Researcher: The target is bS6, a protein of the small ribosomal subunit, and the binder is a nanobody, numbered sequentially along its chain rather than by an antibody scheme.

Target sequence: MKYYEIVLMIHPDKSDKVKVFISNYNRFIVEKKGKVHRTEDWGRRQLAYPIKKLQKAHYILMNIELSSNYIHEVRKKIQFDNFIIRHLIMCTTKNNITPSIMMNAVKEQQQEKRLSPVTNRSLVS

Starting nanobody: QVQLQESGGGLVQAGGSLRLSCAASGRTSSVIIMGWFRKAPGKEREFVAAINLAVGNIYYADSVKGRFAFSRDNAKNTVYLQMNSLKPEDTAVYYCVAVTIIPVPGRGLRPIAYWGQGTQVTVSS

This is the structural model for those sequences.
């Protein structure tokens, strides 16, 4: 069993169906013997960059516990959901005492610097 | 693109207090998380505190919990870190961090961290 945080970016026209949307994902996760520990409704928020003329989207965060054998099934359900514009799935710790989004961003930047600091510059130039 | 300007660092006696400020500019409406990291000589960069701006959750590292207080002024796009009961171990460069989320290929999202230049905090015994 692993802990995941999932960020869902949902089309703003579907904000009124968010509760039904969350319930469907909760049921799907429980059917896979997982557990939903926390759901955060971030509401409609300004996008960092417009996507297909959208300036805002409805964001949801879910903290779940699920076997790593089933996380790809959750990813598939998200990918085939026409109301989800974008998503992010992050592996996290049980206590979740640090913000996973921030820690993921920091960790990814550090890993990118170690792997290809010179190679990336050579390829670009 | 988000620019961050820290202020409020300095030299203080152990047991004293400092208040750090971080003013954000640029595309601030897309920022999801703001927070603080610190870097001491010979140590890796360490998470200190953060806020999820969408829901207001505040996170603290165990080493600062109860001594540091995070706050914000949304009208000024500014966050603050009130540091009380300072110890020599708190000596570090403190960096403000802002996190946005951008789209990536495959209908995914990537969190991006923007960093300030840092402000030195020195706690003398």
């Amino acid at each position: 069993m692993k802990y995941y945080e999932i960020v869902l970016m949902i089309h703003p026209d579907k904000s009124d169906k968010v509760k039904v949307f969350i319930s469907n994902y909760n049921r799907f996760i429980v059917e896979k013997k997982g557990k939903v520990h926390r759901t955060e409704d971030w509401g409609r928020r300004q996008l960092a960059y417009p996507i297909k003329k959208l300036q805002k989207a409805h964001y949801i965060l879910m903290n779940i516990e699920l076997s790593s054998n089933y996380i790809h099934e959750v990813r598939k359900k998200i990918q085939f959901d026409n109301f989800i514009i974008r998503h992010l799935i992050m592996c996290t710790t049980k206590n979740n005492i640090t913000p996973s989004i921030m820690m993921n961003a920091v960790k990814e930047q550090q890993q990118e610097k170690r792997l290809s600091p010179v190679t990336n510059r050579s390829l670009v130039s | 693109q988000v620019q961050l300007q820290e202020s409020g660092g300095g030299l203080v006696q152990a047991g004293g207090s400092l208040r750090l400020s971080c003013a954000a500019s640029g595309r601030t409406s897309s920022v999801i998380i703001m927070g603080w990291f610190r870097k001491a000589p010979g140590k890796e960069r360490e998470f200190v505190a953060a806020i999820n701006l969408a829901v207001g959750n505040i996170y603290y590292a165990d080493s600062v919990k109860g001594r540091f207080a995070f706050s914000r002024d949304n009208a000024k796009n500014t966050v603050y870190l009130q540091m009380n009961s300072l110890k020599p171990e708190d000596t570090a460069v403190y960096y403000c961090v802002a996190v946005t989320i951008i789209p990536v290929p495959g209908r995914g999202l990537r969190p991006i961290a923007y960093w300030g230049q840092g402000t030195q905090v020195t706690v003398s015994s």

Where is the site?

Modeller: The structures here are computed, so every effect on binding is a prediction rather than a measurement. The nanobody's CDR1 and CDR2 lie along target E40 to A48. Its CDR3 pairs backbone to backbone with the target strand at H87, while framework F37, F47 and W115 cover the target's T98 to Q109 stretch. Each step mutates the template, the best design so far.

Researcher: What does Y59W/G108D do?

Modeller: Predicted affinity holds level, so the template stays. In CDR2, W59 keeps the tyrosine's packing on target T98 and P99 but loses I97. In CDR3, D108 only grazes target R86 and H87, as glycine did.

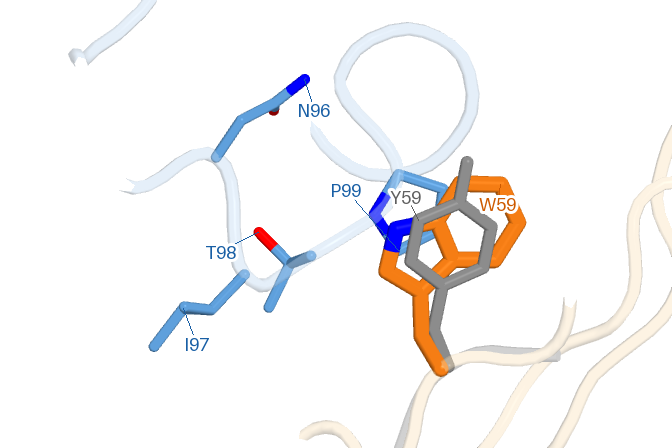
Y59W near target N96 to P99, with the old side chain gray, the new one orange and target residues blue. Each close-up shows one of several predicted models, with close polar atoms joined by dashes; only those that persist from model to model count as bonds in the text.

Researcher: And Y59W/P111E?

Modeller: Predicted affinity falls sharply, and the pair is dropped. W59 adds a hydrogen bond to the target's N96 backbone. CDR3's P111 sat against target L88, I101, N104 and A105; glutamate hydrogen-bonds to N104 but loses L88. Since W59 was tolerated before, I suspect the charge in this largely nonpolar patch.

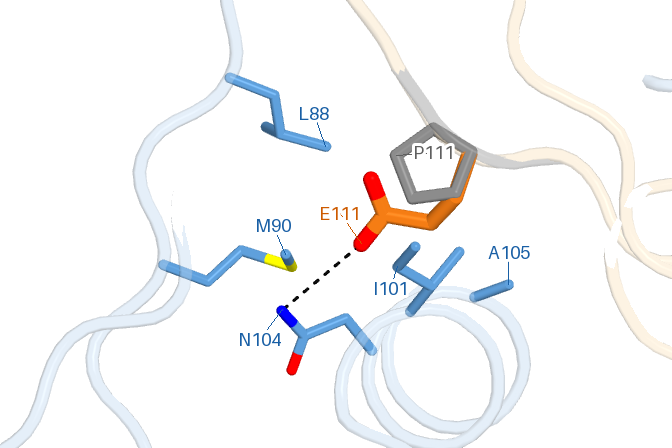
P111E with target L88, I101, N104 and A105.

Researcher: What about S29G/G108E?

Modeller: It comes out ahead in the prediction and becomes the template. E108 forms a salt bridge with target R75 and rests on H87, perhaps reaching where the shorter aspartate could not. In CDR1, G29 gives up serine's packing on target Q46, while binder R27 gains a hydrogen bond to the target's L47 backbone. Either mutation could contribute.

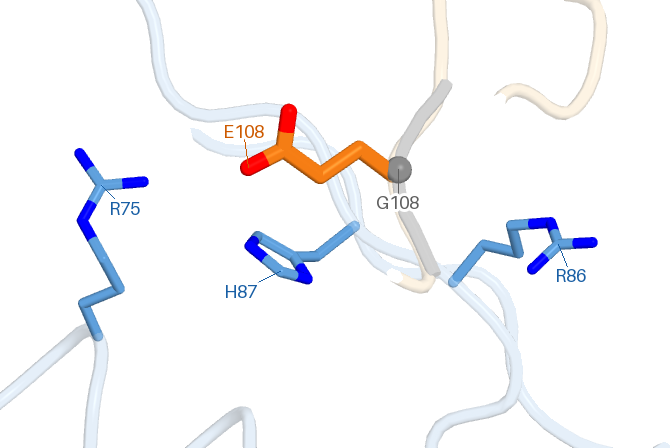
G108E with target R75, R86 and H87.

Researcher: How does A50L/P103G fare?

Modeller: Predicted affinity falls, so neither is kept. CDR2's L50 adds target T98 to alanine's contacts with P99 and M102, but binder F47 loses those two, suggesting crowding. In CDR3, glycine gives up proline's packing on target Y49, I51 and R86, and may loosen the loop.

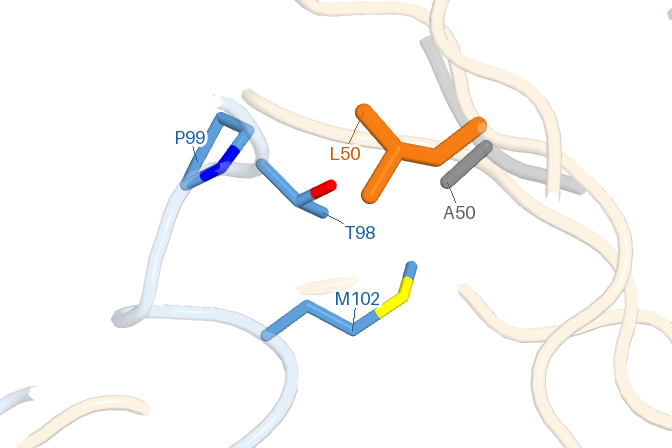
A50L with target T98, P99 and M102.

Researcher: And I102Y/P103I, both in CDR3?

Modeller: That lands far behind in the prediction and is discarded. Y102 settles on target Y49, which isoleucine only brushed, and I103 trades Y49 for M9. However, binder R107 loses its hydrogen bonds to the target's Q79 and D81 backbone. The larger residues, or the missing proline, may reshape the loop.

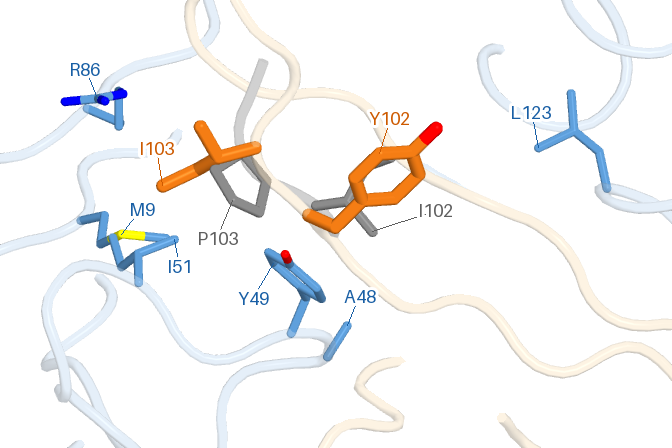
I102Y/P103I with target M9, Y49, I51 and R86.

Researcher: What happens with G29F/V104A?

Modeller: Predicted affinity is essentially unchanged, as is the template. F29 leans on target Q46, and CDR3's A104 gains a backbone hydrogen bond to target R86. Binder R27 and I32 lose contacts, though, so gains and losses may cancel.

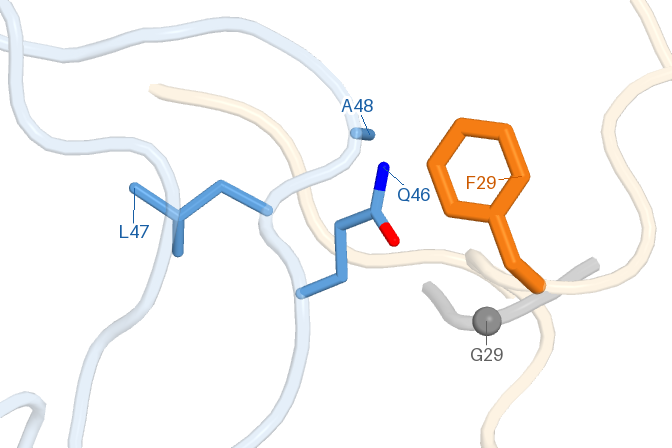
G29F with target Q46, L47 and A48.

Researcher: And S30L/L109E?

Modeller: Predicted affinity falls steeply, and both are left out. CDR1's L30 adds target Q46 to serine's contact with A48. CDR3's E109 keeps leucine's contacts with target M9, R86 and H87 and even forms a salt bridge with R86, although binder P103 loses that residue. The contacts explain little here; burying a charge beside M9 may cost more than the bridge returns.

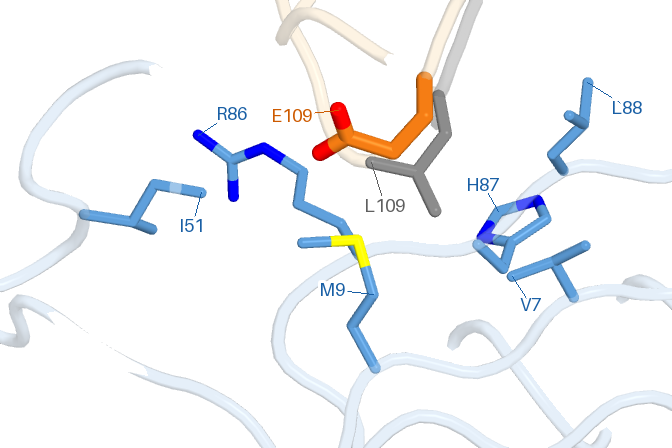
L109E with target M9, R86, H87 and L88.

Researcher: What does I32G/L53I give?

Modeller: A large fall in predicted affinity, so the template stands. CDR1's I32 lay against target W42 and R45, and glycine makes no lasting contact. CDR2's position 53 hardly reaches target R45 with either side chain. Lost nonpolar packing at 32 is the likelier cause, though it is not isolated.

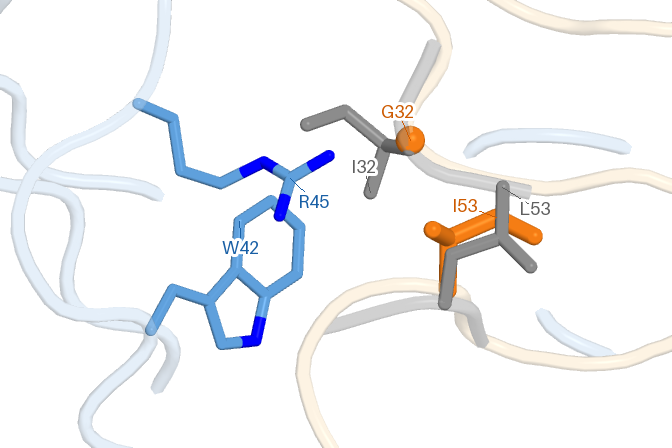
I32G/L53I with target W42 and R45.

Researcher: How about V31A/Y59A?

Modeller: It comes out behind in the prediction and is set aside. CDR1's A31 keeps the backbone hydrogen bond to target R45. A59 is too short to replace the ring on target I97 to P99, and binder V55 and N57 both lose target E40. The ring may help seat CDR2.

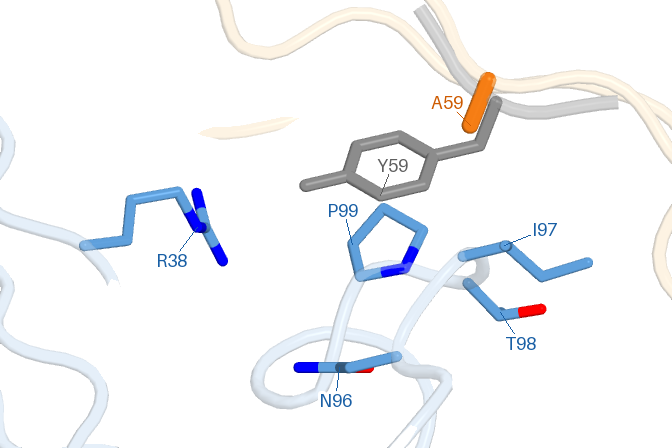
Y59A with target I97, T98 and P99.

Researcher: And V55T/R107G?

Modeller: Predicted affinity falls, and neither carries forward. CDR2's T55 keeps target E40 but loses W42. G107 preserves the backbone pairing with target H87, but loses arginine's hydrogen bonds to the backbone of target Q79, D81 and I84. Arginine, with several donors, suits such a cluster of carbonyls.

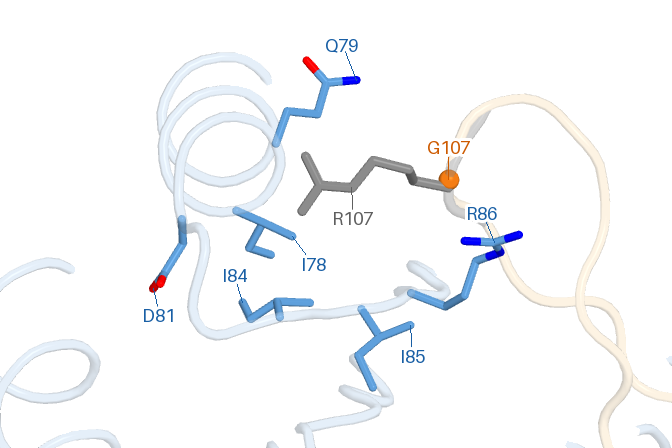
R107G with target Q79, D81 and I84.

Researcher: What about I101R/P111E?

Modeller: It falls far behind in the prediction and is dropped. The binder's I101, in CDR3, and its P111 both touched the target's own I101. Two charges may be unwelcome there, but the modelled pose is too uncertain to describe new contacts.

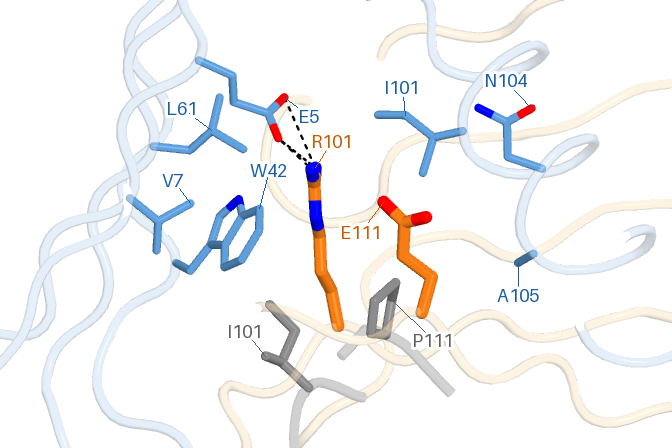
I101R/P111E with target V7, W42, I101, N104 and A105.

Researcher: And I101S/L109P?

Modeller: Predicted affinity falls heavily, again without a reliable pose, so the template remains. Serine shrinks a nonpolar contact, and proline lacks the amide hydrogen that binder L109 can offer in pairing with target H87. Either might unseat CDR3.

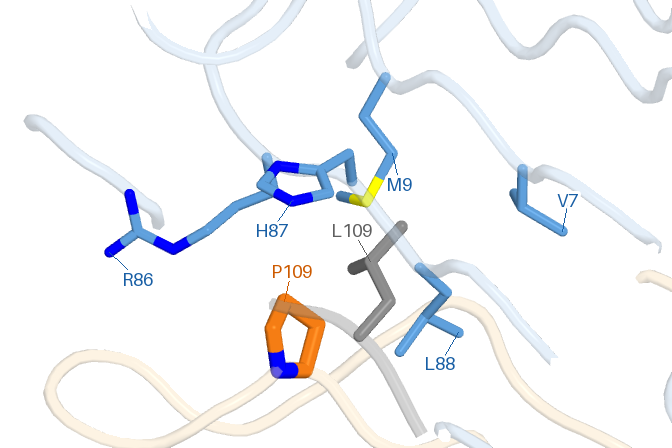
L109P with target M9, R86, H87 and L88.

Researcher: What does Y59F/R110G do?

Modeller: The pair finishes behind in the prediction and is not kept. F59 retains tyrosine's packing on target I97 to P99. CDR3's G110 loses arginine's salt bridge to target E112, and binder R107 loses target Q79 and D81. That points toward position 110, without isolating it.

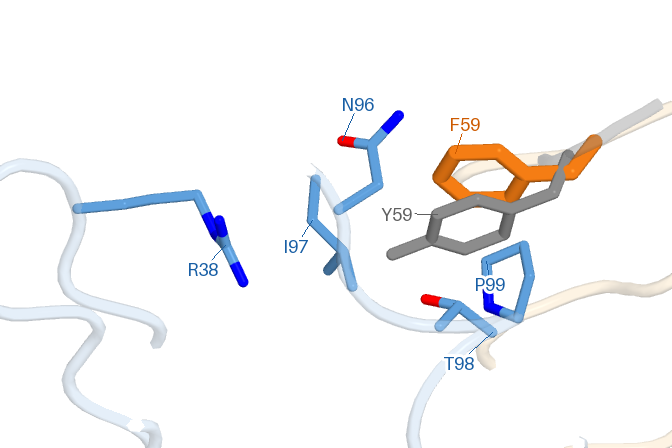
Y59F with target I97, T98 and P99.

Researcher: And I33F/I101L?

Modeller: Predicted affinity rises, making this the template. CDR1's F33 keeps target P99 and I101 but loses M102. Binder L101 shifts from the target's I101 to the target's Y59, and binder V99 gains target A105. The nonpolar surfaces may fit better, though the contacts do not single out either mutation.

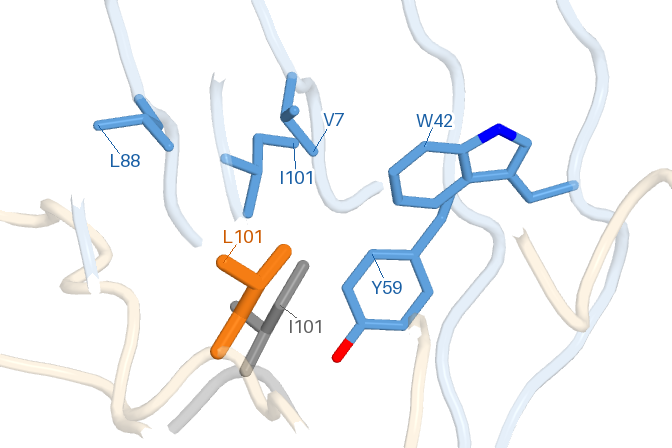
I101L with target V7, W42, Y59, L88 and I101.

Researcher: What about T100S/Y114F?

Modeller: Predicted affinity stays about level, and the template is retained. Both lie at CDR3's margins: position 100 skims target A48 before and after, and neither ring at 114 holds a target contact.

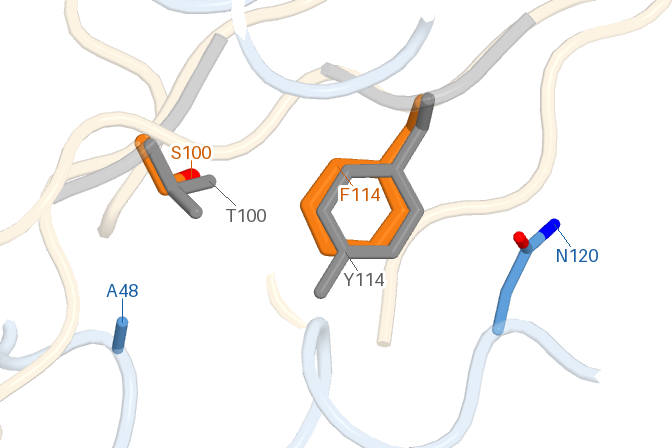
T100S/Y114F with target A48 and N120.

Researcher: Which design is best overall?

Modeller: The one carrying S29G/I33F/I101L/G108E. It comes out far ahead of the start in the prediction, with a confidently modelled interface.

Final nanobody: QVQLQESGGGLVQAGGSLRLSCAASGRTGSVIFMGWFRKAPGKEREFVAAINLAVGNIYYADSVKGRFAFSRDNAKNTVYLQMNSLKPEDTAVYYCVAVTLIPVPGRELRPIAYWGQGTQVTVSS

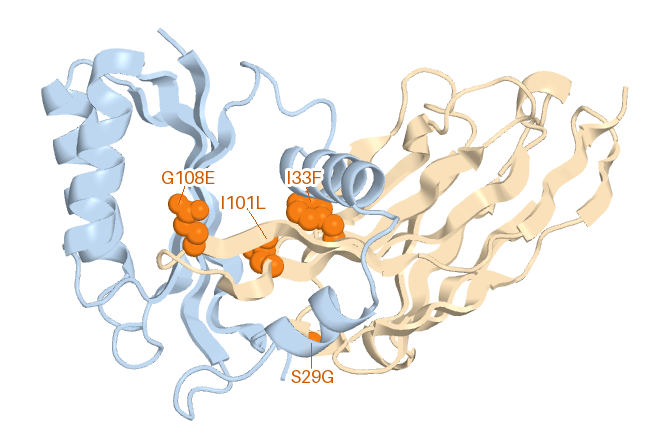
The final complex, with the target pale blue, the binder pale orange and side chains that differ from the start as orange spheres.

Researcher: So what does this target want from a binder?

Modeller: The mutations came in pairs, so individual preferences are inferences. The predictions favor a CDR3 paired with the target's H87 strand, with binder R107 bonding to backbone carbonyls, E108 facing target R75 and R110 facing target E112. They favor nonpolar binder residues around that: I32 on target W42, F33 on P99 and I101, L101 on Y59, L109 on M9, and prolines at 103 and 111. An aromatic suits binder position 59, and the unmutated framework F37, F47 and W115 cover the target helix around M102 and V106.

They disfavor charges at binder positions 101, 109 and 111, proline at 109, and glycine at 32, 103, 107 or 110, and possibly bulk at 50. A new salt bridge or hydrogen bond is no guarantee of higher predicted affinity when it puts a charge on a nonpolar patch.